# Fitting a nanobody to the helices and strand of an ANTAR protein

A surface that mixes leucines and alanines with charged side chains and exposed backbone poses a double problem: a binder has to cover the nonpolar parts while giving a partner to the polar groups it buries. Here that surface belonged to an ANTAR domain-containing protein from Micrococcales, and the binder was a nanobody. All structures and binding effects were computed, and none was checked by experiment.

Target sequence: MLLAWRDPALEQTCSSSDAIELRWPQSADAVRRLLWTVKHCRDLAALLRHPSVRVTSDSHRTETSLSVQMRKAGMRAMALARTGEVLGIAEADQLLRHASTTTALLVADLMAEGSGSLRKAM

Starting nanobody: QVQLQESGGGLVQAGGSLRLSCAASGNTFGIVNMGWYRQAPGKERELVAGISRGGKALYADSVKGRFTISRDNAKNTVYLQMNSLKPEDTAVYYCAVISNLSRDRKVYKLYWGQGTQVTVSS

Computed backbone of the complex, before any changes:
Amino acid sequence: MLLAWRDPALEQTCSSSDAIELRWPQSADAVRRLLWTVKHCRDLAALLRHPSVRVTSDSHRTETSLSVQMRKAGMRAMALARTGEVLGIAEADQLLRHASTTTALLVADLMAEGSGSLRKAM
Amino acid sequence: QVQLQESGGGLVQAGGSLRLSCAASGNTFGIVNMGWYRQAPGKERELVAGISRGGKALYADSVKGRFTISRDNAKNTVYLQMNSLKPEDTAVYYCAVISNLSRDRKVYKLYWGQGTQVTVSS
């Protein structure tokens, strides 16, 4: 899938294997594997079918996001339409409607088990 | 693990009808939505119709008024009645299922079958 980034600093970190290592020294392999897997899935349907990926619908007050988790690492992202519009995907009927046509995600957050730092990339 | 068995595909003249069936087996307890996708050669897989556990249906605009989706929850079976068939309905039709793997969280998986060919001759 194509990844767009809400946070330019997070995008910069995730574009470099060395920067990933510095940011998450205990989980750098998990972060790289998560990013690789999401990028190599064609669409949201491929993510939903992937045996190592856990997709959870996650609701903040004004936005609905998907949590995409692989072991120690996860991202919070919004599904993007081909028009660039954010899709509010909260329920199974919306997943069924959009899964095969959603080829891009807007990454809002990335979390992994890491160093003692509580402020690692968001 | 959900296994899906499609049936009812075939060759039909334009204006004709077909009825597709799909039985789900295996871990069926979490099944929330059932539906049908289709894929024509050189095209993306697209939603045709979906139906919730409560029987609420949705349809692609291209099939509204011609296709009817239904499900038998006791048999874990979904049906697609296809009337007034057109050559542009020619595709492989895939049964699809959305399962929720968690009682208190929206942890979704998508399954689909191997597909059944529908060919509409003019």
């Amino acid at each position: 899938m194509l990844l767009a980034w809400r946070d330019p600093a997070l995008e910069q970190t995730c574009s470099s294997s060395d920067a990933i290592e510095l940011r998450w020294p205990q989980s750098a392999d998990a972060v790289r594997r998560l990013l690789w897997t999401v990028k190599h899935c064609r669409d949201l349907a491929a993510l939903l079918r992937h045996p190592s990926v856990r997709v959870t619908s996650d609701s903040h007050r004004t936005e609905t996001s998907l949590s995409v988790q692989m072991r120690k690492a996860g991202m919070r992202a919004m599904a993007l339409a081909r028009t660039g519009e954010v899709l509010g995907i909260a329920e199974a009927d919306q997943l069924l409607r959009h899964a095969s046509t959603t080829t891009a995600l807007l990454v809002a957050d990335l979390m992994a088990e890491g160093s003692g730092s509580l402020r690692k990339a968001m | 693990q959900v296994q899906l068995q499609e049936s009812g595909g075939g060759l039909v003249q334009a204006g004709g009808s077909l009825r597709l069936s799909c039985a789900a087996s295996g871990n069926t307890f979490g099944i929330v939505n059932m539906g049908w996708y289709r894929q024509a050669p050189g095209k993306e897989r697209e939603l045709v119709a979906g139906i919730s556990r409560g029987g609420k249906a949705l349809y692609a605009d291209s099939v509204k008024g011609r296709f009817t989706i239904s499900r038998d929850n006791a048999k874990n079976t979904v049906y697609l009645q296809m009337n007034s068939l057109k050559p542009e309905d020619t595709a492989v039709y895939y049964c699809a299922v959305i399962s929720n793997l968690s009682r208190d969280r929206k942890v979704y998986k998508l399954y689909w079958g191997q597909g059944t060919q529908v060919t509409v001759s003019s």

Numbering runs sequentially along each chain rather than following an antibody scheme. At the start, the nanobody's CDR3 paired backbone to backbone with the target strand at V55 and S57, and reached the target helices around L48 and A92. Nanobody framework residues Y37 and L47 covered target L96. Each round altered the best design so far, called the working design.

## Round 1: I98→L/K109→R

The paired CDR3 replacements I98→L/K109→R came out ahead in the prediction and were both carried forward. I98 had rested against target A92 and L96, whereas leucine, which branches farther from the backbone, met A92 and L95. K109 had hydrogen-bonded to the backbone of target H50 and V53. Arginine bonded to the backbone of L48 and V53 and also lay against target R49, its broad guanidinium being well suited to bridging carbonyls. This round alone could not divide the credit.

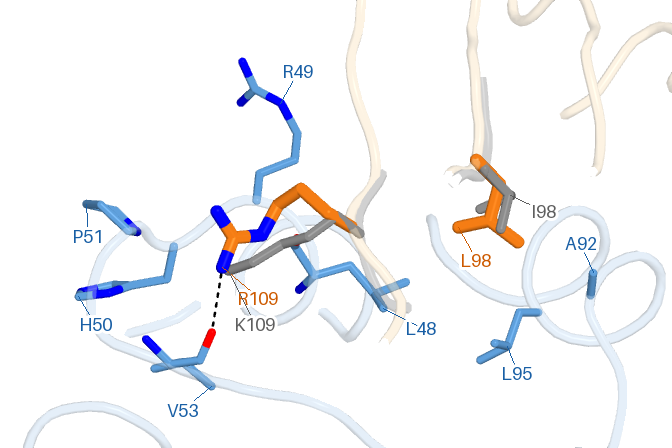
I98→L/K109→R near target L48, R49, V53, A92 and L95, with old side chains gray, new ones orange and target residues blue. Dashes in these pictures mark polar contacts in a single prediction; the text counts only contacts that most of the models share.

## Round 2: N33→K/R109→E

With N33→K/R109→E, the design ranked far worse and was dropped. N33, in CDR1, had touched target A92, but the variant had no reliable pose from which to read new contacts. Glutamate cannot donate hydrogen bonds to carbonyls as R109 did, a plausible cause, although the lysine may also have contributed.

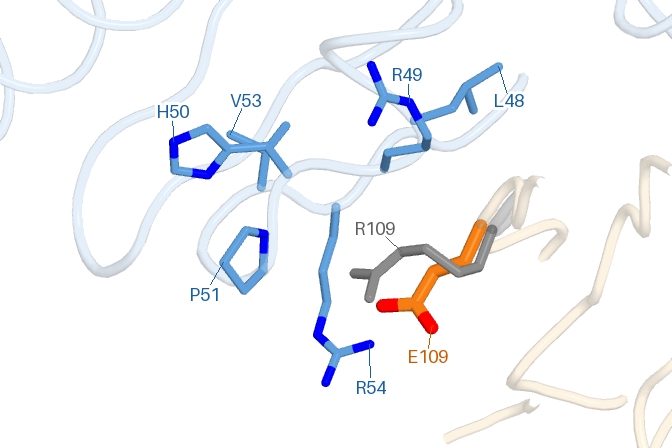
R109→E beside target L48, R49, H50, P51, V53 and R54.

## Round 3: R109→L

R109→L alone was predicted to bind far more weakly, so arginine stayed. Again the model could not settle on a placement. Leucine avoids a negative charge but offers nothing to the backbone of target L48 and V53, suggesting that nonpolar contact could not substitute for hydrogen bonding here.

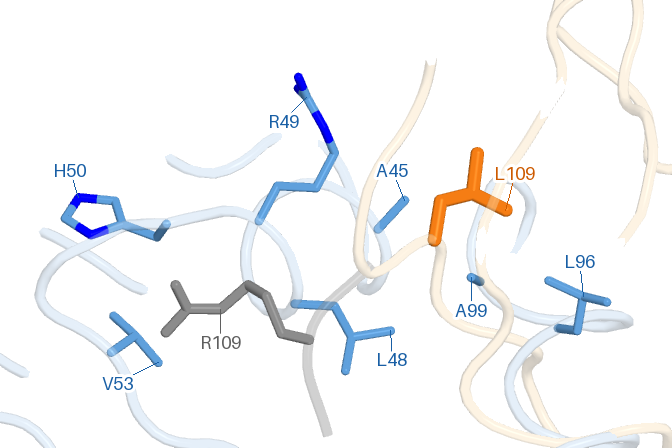
R109→L laid onto the earlier design's pose, near target L48, R49, H50 and V53.

## Round 4: M34→N

The CDR1 replacement M34→N left the ranking essentially unchanged and was not kept. Methionine and asparagine both only grazed target L96, which probably explains why the change in polarity mattered so little.

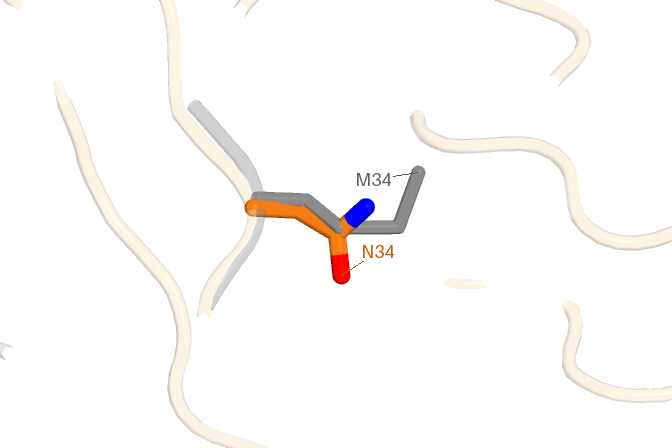
M34→N, with no target residue close enough to be drawn.

## Round 5: V107→T

V107→T, in CDR3, ranked better and joined the working design. Valine had leaned on target R54. Threonine, nearly the same shape, preserved that contact and added a hydrogen bond to target T56, while nanobody R105 also came to rest on T56. The hydroxyl seemed a good match for this polar face of the strand.

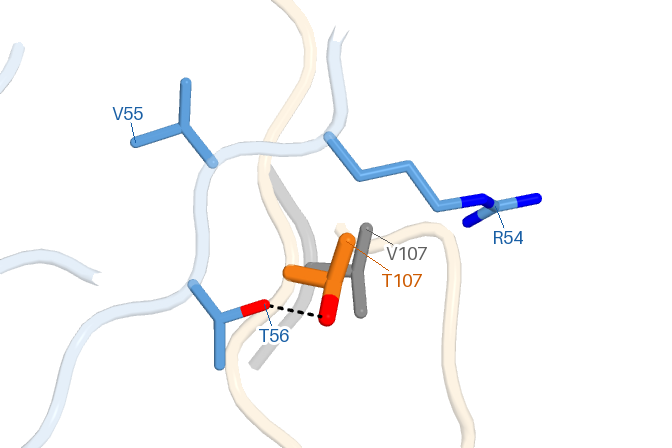
V107→T against target R54, V55 and T56.

## Round 6: L98→I

The reversal L98→I came out behind in the prediction, and leucine was retained. Isoleucine kept target A92 but traded L95 for L96. Nanobody V32 and N33 gained contacts with target A92 and D93, respectively. However, nanobody R105 left target T56, K106 lost its salt bridge to target E91, and W112 left target A45. Leucine thus had value of its own, perhaps because its shape seated the whole loop better.

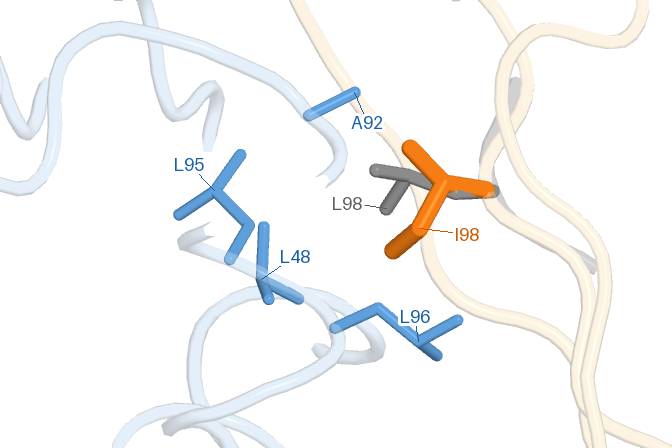
L98→I among target L48, A92, L95 and L96.

## Round 7: L101→I/R109→Y

The prediction put L101→I/R109→Y far behind, and neither CDR3 replacement was adopted. L101 had only brushed target R54. R109, in the current model, bonded to the backbone of target H50 and V53 and lay against P51. No trustworthy pose emerged for the variant. Losing arginine was the likelier cause, but the pair could not establish that.

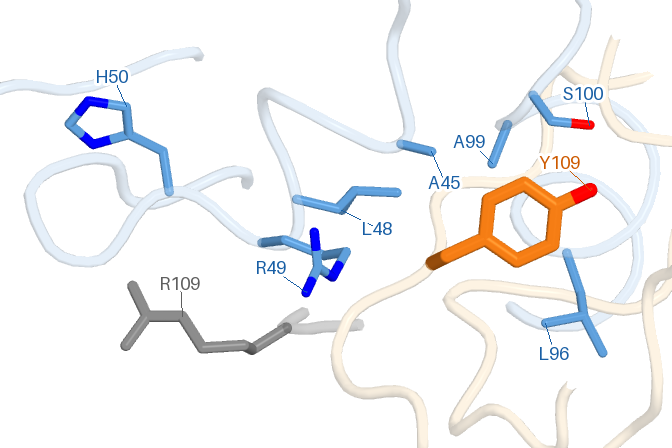
R109→Y laid onto the earlier design's pose, near target L48, R49, H50 and L96.

## Round 8: N33→Y/L58→H

N33→Y/L58→H was predicted to bind more weakly and was set aside. Tyrosine widened position 33's reach from target A92 to D93 and L96 as well. In CDR2, histidine touched target R97, where leucine had touched D93. These contacts did not explain the decline, and neither replacement could be blamed individually.

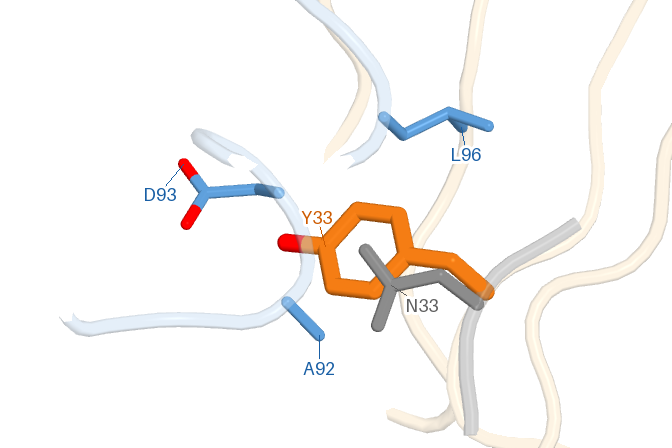
N33→Y next to target A92, D93 and L96.

## Round 9: L98→F

L98→F ranked far worse, leaving leucine in place. The ring met target L48, L95 and L96 but gave up A92, which nanobody V32 now touched. As with isoleucine, the contacts of nanobody R105 with target T56 and of W112 with target A45 disappeared, along with K106's salt bridge. Hydrophobicity alone was apparently insufficient, and the bulky ring may have unsettled its neighbors.

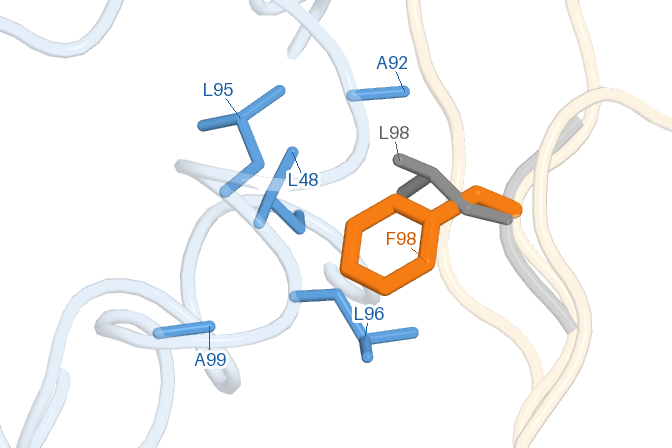
L98→F among target L48, A92, L95, L96 and A99.

## Round 10: S99→V

Tighter binding was predicted for S99→V, which entered the working design. Neither side chain at this CDR3 position held a consistent contact with the target, but nanobody N33 and L98 both gained contact with target L96. Valine favors an extended backbone, so it may have helped indirectly by shaping the base of the loop.

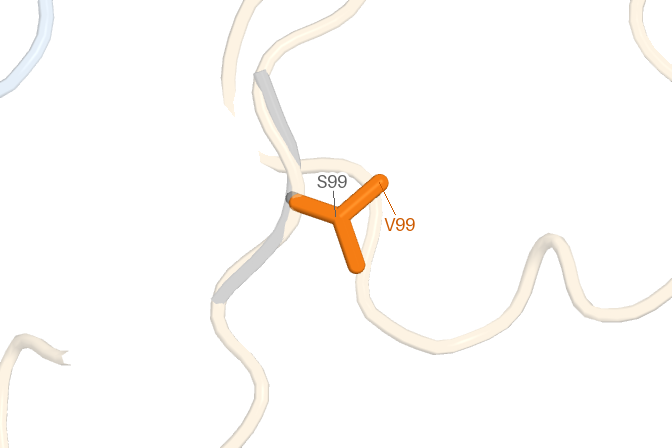
S99→V, with no target residue near enough to appear.

## Round 11: L58→I

L58→I ranked about level with the working design and was not taken up. Isoleucine kept leucine's contact with target D93 and added R97, while nanobody K56 formed a salt bridge to D93. The additions brought no clear predicted benefit, possibly because water competes well for these charged groups.

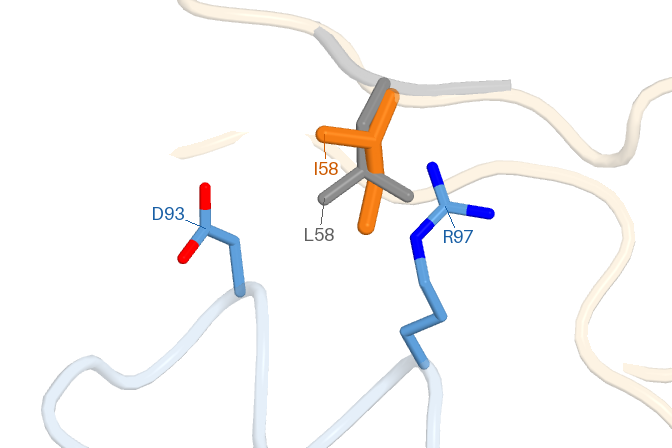
L58→I beside target D93 and R97.

## Round 12: Y108→G

Y108→G came out far behind in the prediction, so tyrosine remained. This CDR3 residue had paired its backbone with target V55 while covering A92 and L95. The glycine variant could not be placed with confidence. Glycine can still make backbone hydrogen bonds, so the likely costs were the missing ring and a more flexible loop.

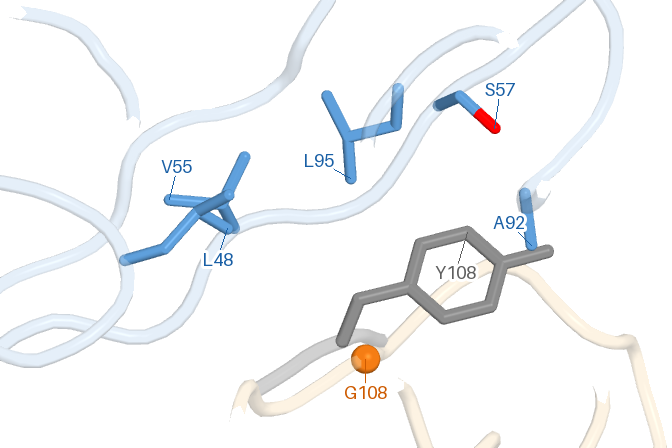
Y108→G near target L48, V55, S57, A92 and L95.

## Round 13: R109→Y

On its own, R109→Y was predicted to bind far more weakly and was discarded. Tyrosine lay against target L48 and R49 and hydrogen-bonded to the R49 backbone, but arginine's bonds to the H50 and V53 backbone were gone, as was its contact with P51. This replacement could therefore have accounted for round 7. Taken with glutamate and leucine, it suggested that the site favored a long, positively charged donor able to bridge carbonyls.

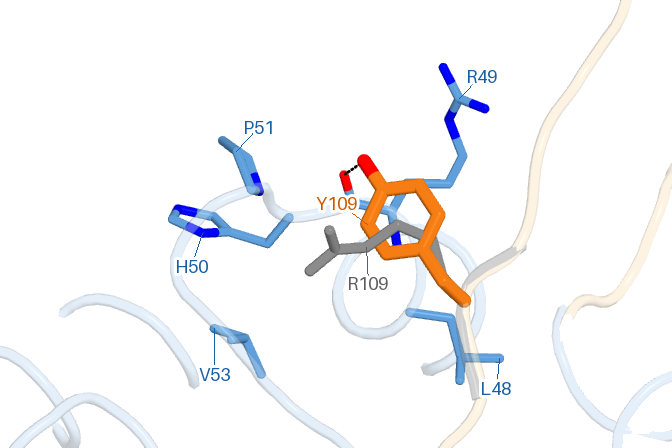
R109→Y beside target L48, R49, H50, P51 and V53.

## Round 14: T107→V

Going back with T107→V ranked worse, and threonine was kept. Valine still touched target R54 but lost the hydrogen bond to T56. New contacts from nanobody L58 to target R97, and from R109 to target L48 and R49, did not compensate. The result supported the hydroxyl as the source of the gain in round 5.

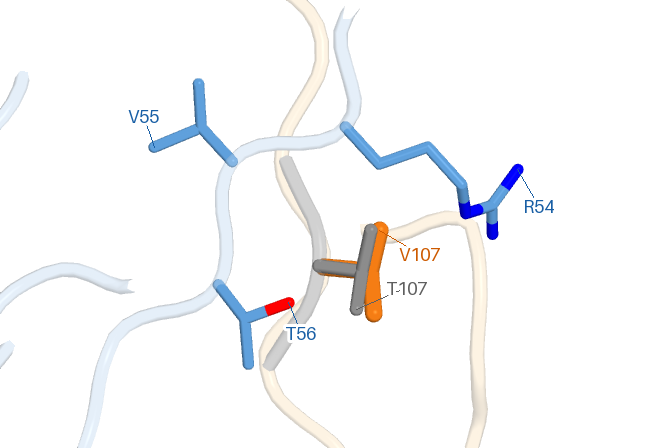
T107→V against target R54, V55 and T56.

## Round 15: L58→R

L58→R made no appreciable difference to the prediction, so leucine stayed. Arginine maintained the contact with target D93 and added a salt bridge to it. As in round 11, pairing that aspartate earned little, perhaps because the cost of shedding water offset the attraction.

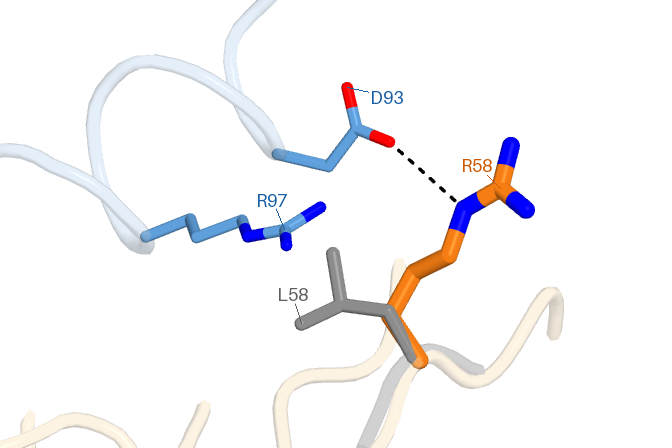
L58→R near target D93 and R97.

## The resulting design and the target's preferences

The best design was the one from round 10, carrying I98→L/S99→V/V107→T/K109→R. It ranked far better than the start and had a confidently predicted interface.

Final nanobody: QVQLQESGGGLVQAGGSLRLSCAASGNTFGIVNMGWYRQAPGKERELVAGISRGGKALYADSVKGRFTISRDNAKNTVYLQMNSLKPEDTAVYYCAVLVNLSRDRKTYRLYWGQGTQVTVSS

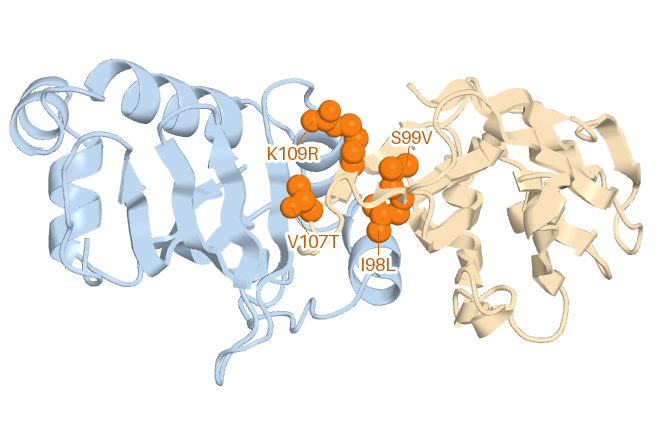
The whole final complex, with the target pale blue, the nanobody pale orange and side chains that differ from the start as orange spheres.

The predictions favored a CDR3 that paired with the target strand while covering the adjacent helices. At nanobody position 109, they favored a long cationic donor for the backbone around target H50 and V53, although arginine was never compared with lysine in isolation. They also favored tyrosine at 108 over target A92 and L95, leucine at 98 against A92, L95 and L96, threonine at 107 to bond with target T56, and valine at 99, probably for loop shape.

Other modelled anchors were never varied. Nanobody K106 and E44 made salt bridges, L110 and W112 covered target A45 and R49, and Y37 and L47 covered target L96.

The predictions argued against leucine, tyrosine and probably glutamate at nanobody position 109, glycine at 108, isoleucine or phenylalanine at 98, and valine at 107. Single replacements at 34 and 58 were tolerated, but extra salt bridges to target D93 brought no clear predicted gain.